The target is a LamB/YcsF family protein from Actinomycetes.

Target sequence: MRIDLNADLGESWPRWESGEDVALLDVVTSANVCCGAYAGDADLMRVTCEAAVERGVAIGAQVGYPDRDNFGRLHLDMPSDELTGELLSQILLLDEIARAAGGVVAYVKPHGALYNRIVDDDVQAQAVVDALQGLATPLPLLGLPGSVSLAIAEACGIPIIREGFADRAYTSDGRLVPRSEPGAVLEDPEAVAAQAVRLMERVSSVCVHSDSPGALALAQAVRAALEAHGAELTSVIA

Starting minibinder sequence: MDAYEFARLFTFSFVKAQKLLTGYVNTKSKAYKSFLERLKEKLRTGGYEGFKSEEDLEKFIKDFVSEFDEEEL

Folding the sequences together gives this model.
């Protein structure tokens, strides 16, 4: 019984400087490191990768639409070849920095609008998979169970990791309740931890969002509950 | 890091991506122009000032791309 715990990191100098990001790195087994396209920068990537390597935390490329003004949360109708090239550039930039820190990029997780877009958009999902196929060594793609992106990745021989969100509400058909709706974001550590335990049946990686109030407490509660349920917390790559 | 170091790193990742996808770098392509515009914006907004002009930046990048492209072979 192995399960990964991931969080978004490298998005904000204030969060790095306050110690919040470092505290999360002490709890998670995988770090989705922002590649500078919609947030963060090369120096933040470097210090985040160094801290992850020191703690044995896997580094993943958190890739997205290159739209800093909207934090990658607005849909962009990028042509497929441009999206593919952009995402591959983001992965390679972070990988160069990670290797200089003594690590490597071990997986890819789309962010924001891109993550949601490729659940149902065949064209953009193929562009994401094309970027991963450009790499000399296949990297796993994290995504929502049942997404078109994971189906395409699997058919193309790209490893996949099914991901669940401990701090988000789910619909009865297994999709996420839209963030705009009341109750979409769970904030009670007990409820979040209980959901993480239920997600173990369906996913290999559990996410807690790093930008929520009390994110560290939520991540700690999730980790403790998974361990109490007999899970071994380890990166899906390890 | 300073502006030159960042420009090299960002350009290296673009060049490597283009070579992996298409085998070469076309400096007249829409992809190259878009990359250059994004680099300029990142240098401006990230506080990486150090180039005297956009012409100096573009020459630096073109020279770097040319050297990397030749060394592949």
């Amino acid at each position: 019984m192995r399960i990964d715990l991931n969080a978004d990191l490298g998005e904000s100098w204030p969060r790095w400087e306050s110690g919040e990001d470092v505290a999360l790195l002490d709890v998670v087994t995988s770090a989705n490191v922002c590649c500078g396209a919609y947030a963060g920068d090369a120096d933040l990537m470097r210090v985040t990768c160094e801290a992850a390597v020191e703690r044995g935390v896997a580094i993943g490329a958190q890739v997205g639409y290159p739209d800093r003004d909207n934090f990658g949360r607005l849909h962009l109708d990028m042509p497929s070849d441009e999206l593919t090239g952009e995402l591959l550039s983001q992965i390679l930039l972070l990988d160069e920095i990670a290797r200089a820190a003594g690590g490597v990029v071990a997986y890819v997780k789309p962010h924001g609008a891109l993550y949601n877009r490729i659940v149902d958009d065949d064209v953009q999902a193929q562009a994401v998979v094309d970027a991963l196929q450009g790499l000399a060594t296949p990297l796993p793609l994290l995504g929502l169970p049942g997404s078109v992106s994971l189906a395409i990745a699997e058919a193309c021989g790209i490893p996949i990791i099914r991901e669940g969100f401990a701090d988000r509400a789910y619909t009865s058909d297994g999709r996420l309740v839209p963030r705009s709706e009341p109750g979409a974001v769970l904030e009670d550590p007990e409820a979040v931890a209980a959901q993480a335990v239920r997600l173990m049946e369906r996913v290999s990686s559990v996410c807690v969002h790093s930008d929520s109030p009390g994110a560290l407490a939520l991540a700690q509660a999730v980790r403790a509950a998974l361990e109490a349920h007999g899970a071994e917390l380890t990166s899906v790559i390890a | 890091m300073d502006a030159y170091e960042f420009a090299r790193l960002f350009t290296f990742s673009f060049v490597k991506a283009q070579k992996l996808l298409t085998g070469y770098v076309n400096t007249k392509s829409k992809a190259y122009k878009s990359f250059l515009e994004r680099l300029k914006e990142k240098l401006r907004t990230g506080g990486y000032e150090g180039f005297k002009s956009e012409e100096d930046l573009e020459k630096f990048i073109k020279d770097f791309v040319s050297e990397f492209d030749e060394e592949e072979l």

All structures and binding effects described here were predicted by computation, and none was measured.

## Mutant 1: L21N

The starting design served as the first template. Its Leu21, in helix 1, lay against the target's Thr84 and Leu88. With L21N, predicted binding was much weaker, and the binder could no longer be placed with confidence. A small polar amide is probably a poor partner for that nonpolar surface.

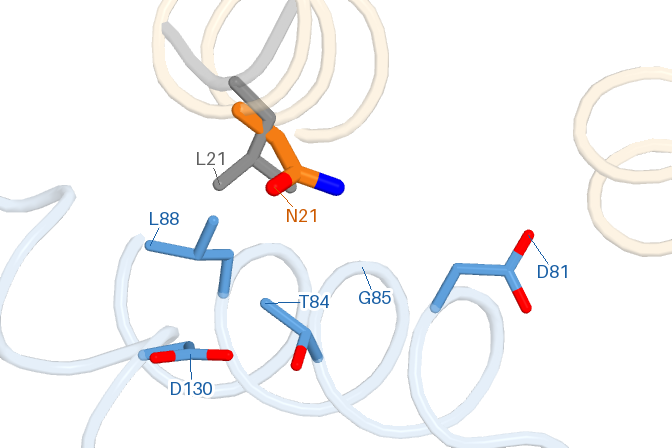
L21N near the target's Thr84, Gly85 and Leu88, with the old side chain gray, the new one orange and target residues blue. Dashes in these pictures mark polar contacts in a single prediction; some don't hold up in repeat predictions, and the text doesn't count them.

## Mutant 2: F12M and S13D

In binder helix 1, Phe12 touched the target's Glu96, and Ser13 touched its Leu92 and Leu93. The double mutant was predicted to bind far more weakly and had no reliable pose. A carboxylate pressed against two leucines would be costly, although the effect of Asp13 could not be separated from that of Met12.

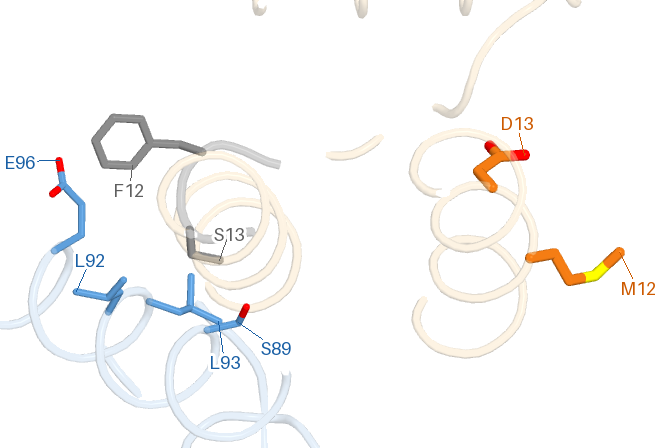
F12M and S13D overlaid on the template's pose, near the target's Leu92, Leu93 and Glu96.

## Mutant 3: A17P

Ala17, also in helix 1, sat against the target's Leu88 and Ser89. A17P was expected to be a much weaker binder, with no dependable placement. Proline lacks the backbone NH needed for helical hydrogen bonding, so it may have distorted the helix or crowded the contact.

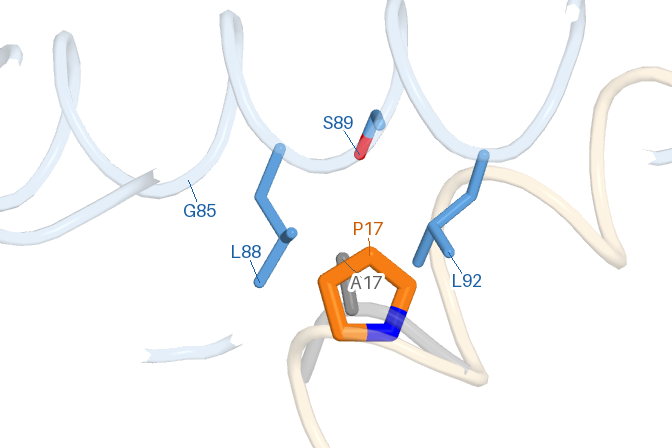
A17P overlaid on the template's pose, near the target's Leu88 and Ser89.

## Mutant 4: E5T and F10M

Of these two helix 1 residues, Glu5 had no lasting contact with the target, and Phe10 only grazed the target's Leu93. Predicted binding became much weaker, and the pose was uncertain. Such sparse contacts did not explain the loss, though either mutation might have unsettled the binder's own fold.

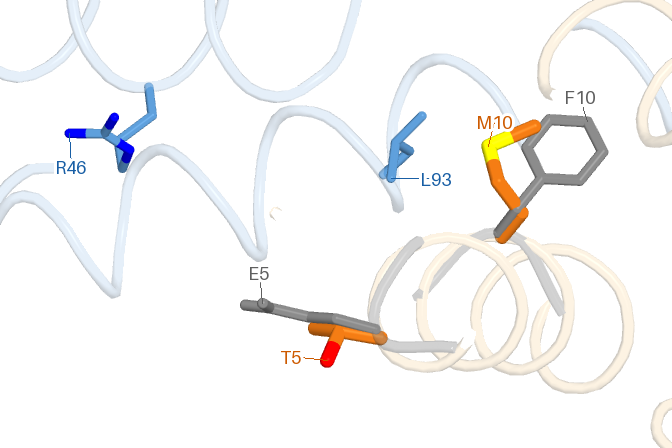
E5T and F10M with the target's Arg46 and Leu93.

## Mutant 5: F12G and L20R

The binder's Phe12 rested on the target's Glu96, and Leu20, further along helix 1, rested on Leu88. This pair of mutations was predicted to bind more weakly. Gly12 kept no stable contact, while Arg20 merely brushed the target's Leu88, Leu92 and residues Gly134 to Ala136. The binder's Lys16 also came away from Leu92. Lost packing, a flexible glycine in the helix or a charge beside leucines could each have contributed.

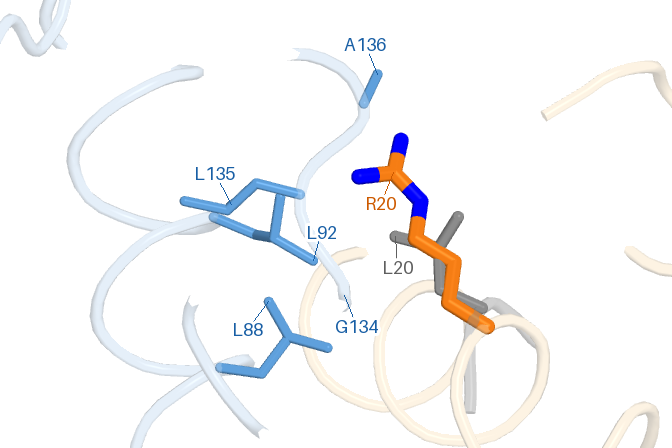
L20R near the target's Leu88, Leu92 and Gly134 to Ala136.

## Mutant 6: F6Y and K42E

Phe6 in helix 1 touched the target's Ala42, and Lys42 in helix 2 donated a hydrogen bond to the backbone of the target's Gly36. Predicted binding was essentially unchanged. Tyr6 kept the Ala42 contact, as suited a similar ring. Glu42 lost the hydrogen bond and only skimmed Gly36 and Arg68, while the binder's Arg38 gained contact with Ala37. Small gains and losses may have cancelled, and the template was kept.

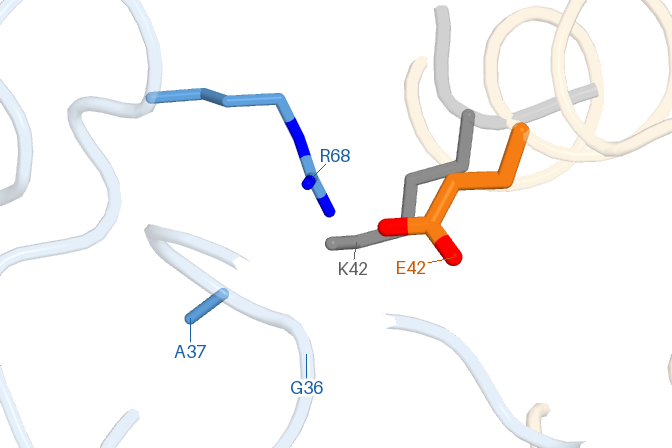
K42E near the target's Gly36, Ala37 and Arg68.

## Mutant 7: M1A

Met1, in the binder's N-terminal loop, lay on the target's Ala42 and made a backbone hydrogen bond with Asp43. M1A was expected to be a far weaker binder, and no trustworthy pose emerged. Alanine retains the backbone, so the long methionine side chain was probably what held this end in place.

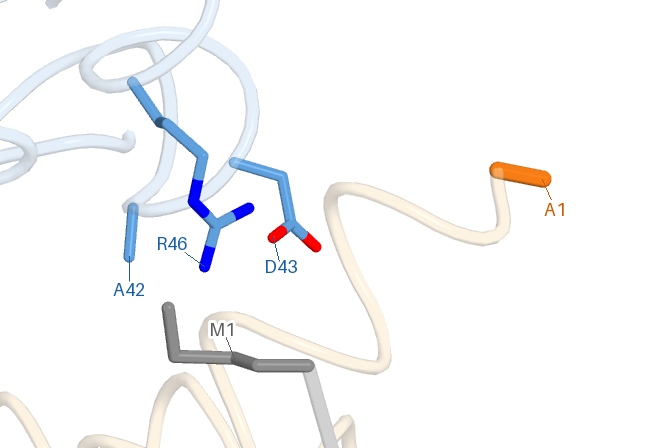
M1A overlaid on the template's pose, near the target's Ala42, Asp43 and Arg46.

## Mutant 8: L20F

The binder's Leu20 was in contact with the target's Leu88. Replacing it with phenylalanine made predicted binding much weaker. The ring still met Leu88 and also reached Gln133 and Gly134, but the binder's Leu21 lost Leu88 and its Lys30 lost packing against Glu82. The larger group seemed to gain its contacts by displacing its neighbors.

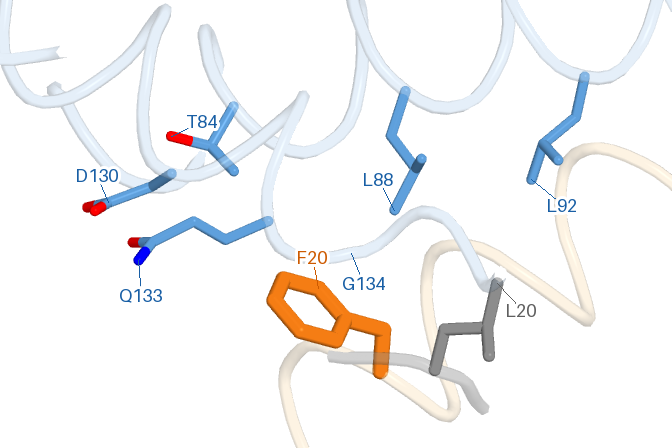
L20F near the target's Leu88, Gln133 and Gly134.

## Mutant 9: F10Y and Y24K

Phe10 lightly touched the target's Leu93, and Tyr24, in a binder loop, made no persistent target contact. The mutant was predicted to bind more tightly and became the template. Tyr10 still only grazed Leu93, and Lys24 formed no regular contact, but the binder's Arg38 now packed against its salt-bridge partner, the target's Glu86. The benefit may have been indirect, and neither mutation could be credited alone.

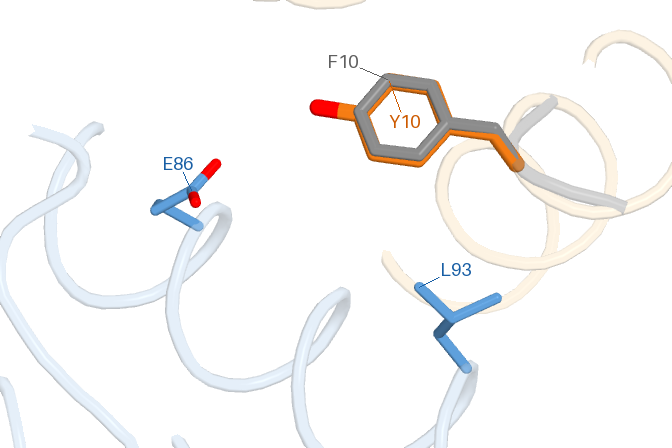
F10Y with the target's Glu86 and Leu93.

## Mutant 10: K42R

In the new template, the binder's Lys42 hydrogen-bonded to the Gly36 backbone and lay near the like charge of the target's Arg68. K42R left predicted binding about the same and was not carried forward. Arg42 bonded to the backbone of Cys35 instead and lay along Gly36 and Ala37, while the binder's Thr45 met Arg68. These added contacts brought no clear advantage in this background.

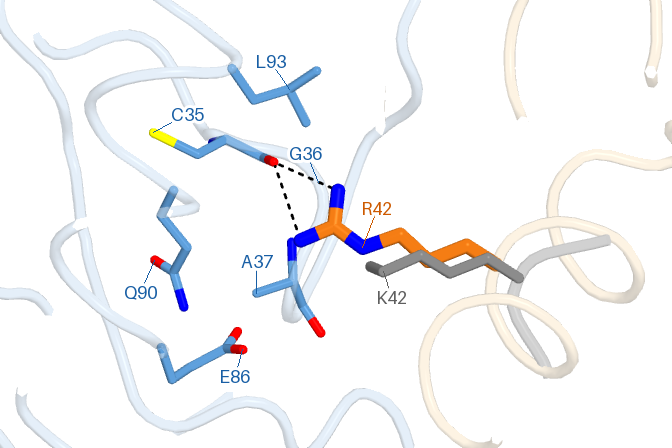
K42R near the target's Cys35, Gly36 and Ala37.

## Mutant 11: A17H and L21Y

The binder's Ala17 faced the target's Leu88 and Ser89, and Leu21, one turn along, faced Thr84 and Leu88. With both replaced, predicted binding was far weaker and the binder had no well-defined position. Two rings on the same helical face probably needed more room than the target offered, though either might have been enough.

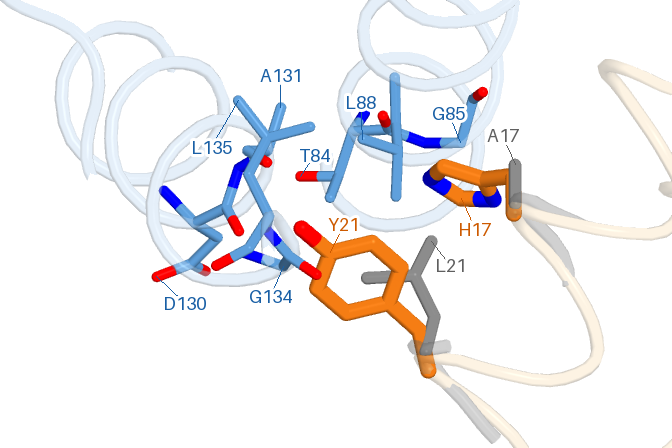
A17H and L21Y overlaid on the template's pose, near the target's Thr84, Gly85 and Leu88.

## Mutant 12: L21F

This mutation changed only the binder's Leu21, the partner of the target's Thr84 and Leu88. The mutant was predicted to bind much more weakly, without a credible pose. Phenylalanine is hydrophobic, so that property alone was evidently insufficient. Together with the asparagine and tyrosine results, this suggested that the site required leucine's size and shape too.

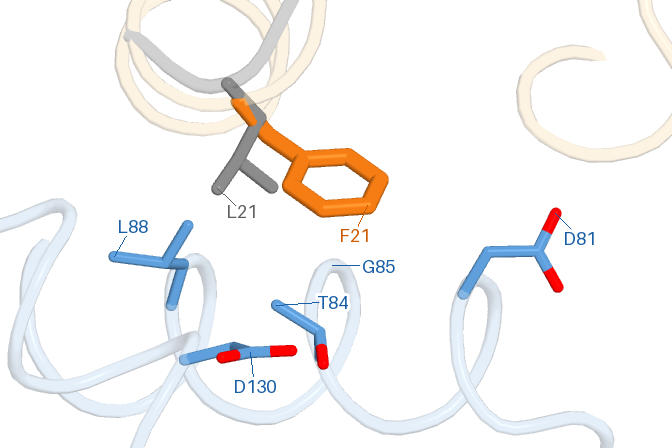
L21F near the target's Thr84, Gly85 and Leu88.

## Mutant 13: Y10K

The binder's Tyr10 made only a glancing contact with the target's Leu93. Y10K was expected to be a much weaker binder. Lys10 still brushed Leu93, but the binder's Leu9 lost Glu96 and Ile97, and Ser13 traded a hydrogen bond to the Leu93 backbone for one to Ser89. A ring at position 10 may help seat helix 1, which would also fit the loss seen when Met10 accompanied E5T.

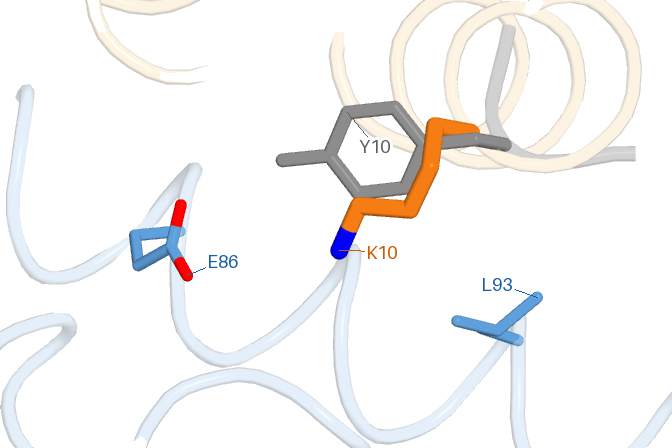
Y10K with the target's Glu86 and Leu93.

## Mutant 14: A17I

The methyl group of the binder's Ala17 met the target's Leu88 and Ser89. Isoleucine in its place gave far weaker predicted binding and no convincing pose. As with proline and histidine, the replacement was larger than alanine, suggesting that the two helices approached too closely here to admit more bulk.

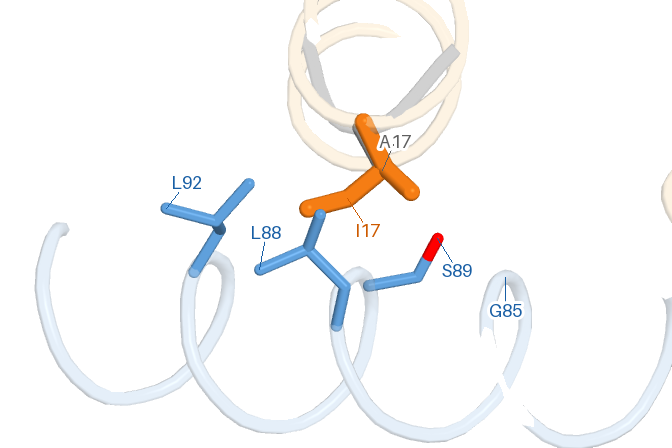
A17I overlaid on the template's pose, near the target's Gly85, Leu88 and Ser89.

## Mutant 15: F12R

The binder's Phe12 lay against the target's Glu96. With F12R, predicted binding hardly changed, and the template stayed. Arg12 formed a salt bridge with Glu96, and the binder's Ser13 moved its hydrogen bond from Leu93 to Ser89. Meanwhile Lys16 lost packing with the target's Leu92, and Arg38 with Glu86. The new charge pair may only have offset those losses.

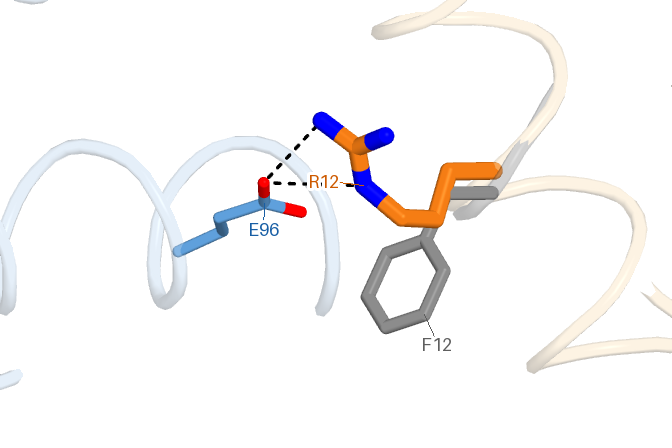
F12R beside the target's Glu96.

## Mutant 16: S13Y and L21Y

The binder's Ser13 touched the target's Leu92 and Leu93 and hydrogen-bonded to the Leu93 backbone, while Leu21 touched Thr84 and Leu88. The double mutant was predicted to bind far more weakly, and its placement was unresolved. Tyr13 may have been too large, but a ring at position 21 had already been damaging alone, so the cause remained ambiguous.

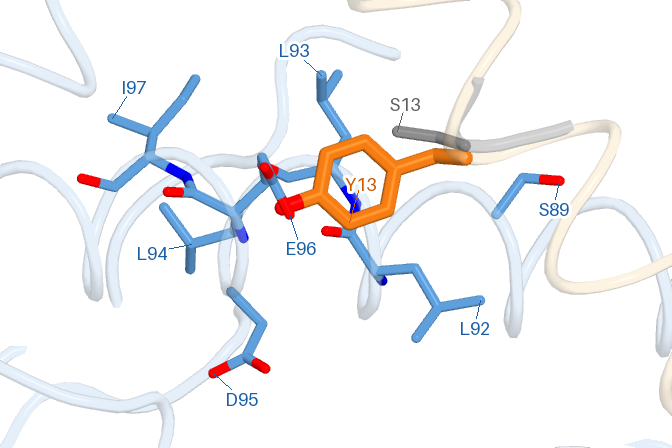
S13Y overlaid on the template's pose, near the target's Ser89, Leu92, Leu93 and Glu96.

## Mutant 17: S13V

Here the binder's Ser13, with its two leucine contacts and its hydrogen bond to the target's Leu93, became valine. Predicted binding was stronger, and this mutant took over as the template. Val13 gave up the hydrogen bond but nestled against Ser89, Leu92 and Leu93. A compact nonpolar group probably suited this leucine patch better than a hydroxyl.

Elsewhere, the binder's Tyr48 reached the target's Ala42, while Ala17 lost Ser89 and Leu20 lost Leu88. The binder's Lys42 was also no longer close to the target's Arg68.

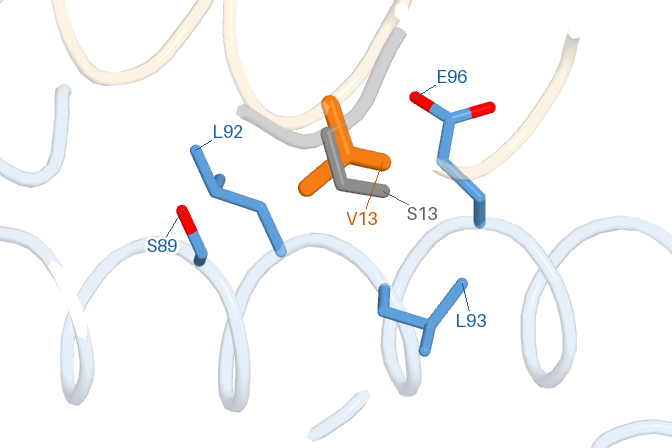
S13V near the target's Ser89, Leu92 and Leu93.

## Mutant 18: K42R

In the Val13 template, the binder's Lys42 still hydrogen-bonded to the target's Gly36 backbone. K42R was expected to be a stronger binder and was adopted. Arg42 bonded to the Cys35 backbone and lay against Gly36. Its flat guanidinium group can both donate hydrogen bonds and pack against a loop, which plausibly helped. Similar contacts had brought no gain in mutant 10, so the benefit seemed to depend on Val13, for reasons the contacts did not reveal.

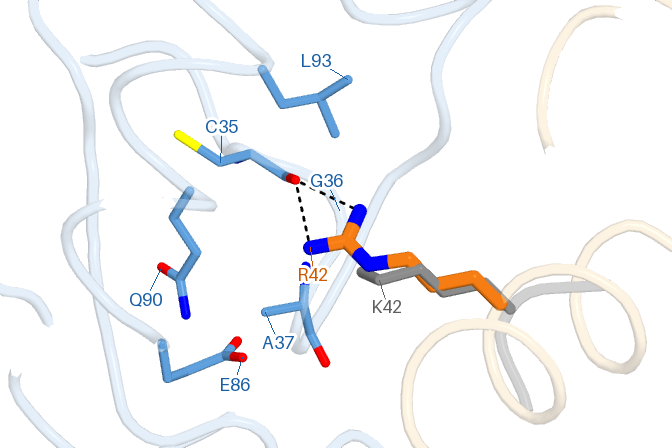
K42R near the target's Cys35, Gly36 and Ala37.

## What the predictions favored

The best design was mutant 18, carrying F10Y, S13V, Y24K and K42R. It was predicted to bind far more tightly than the starting design, with a confidently modelled interface.

Final sequence: MDAYEFARLYTFVFVKAQKLLTGKVNTKSKAYKSFLERLKERLRTGGYEGFKSEEDLEKFIKDFVSEFDEEEL

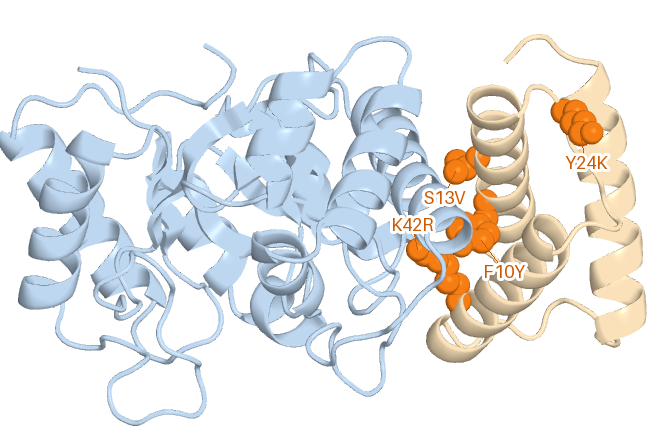
The final complex, with the target pale blue, the binder pale orange and side chains changed from the start as orange spheres.

The predictions favored a closely fitting, mostly nonpolar helix 1 against the target's helix from Thr84 to Ile97. The binder's Leu9 covered Leu93, Glu96 and Ile97, and compact Val13 filled the space by Ser89, Leu92 and Leu93. Tiny Ala17 and aliphatic Leu21 shared Leu88. An aromatic ring was preferred at position 10, while Met1 and Phe6 held the target's Ala42.

Around this core, the models favored positive side chains. The binder's Lys16 paired with Glu96, Arg38 paired with Glu82 and Glu86, and Arg42 bonded to the Cys35 backbone. Position 12, beside Glu96, accepted either phenylalanine or arginine.

The predictions argued against trimming Met1 to alanine, putting lysine at position 10, enlarging Ala17, placing phenylalanine at position 20, or exchanging Leu21 for an amide or a ring. Aspartate or tyrosine at 13, glycine at 12 and arginine at 20 were also suspect, though each was tested only alongside another mutation.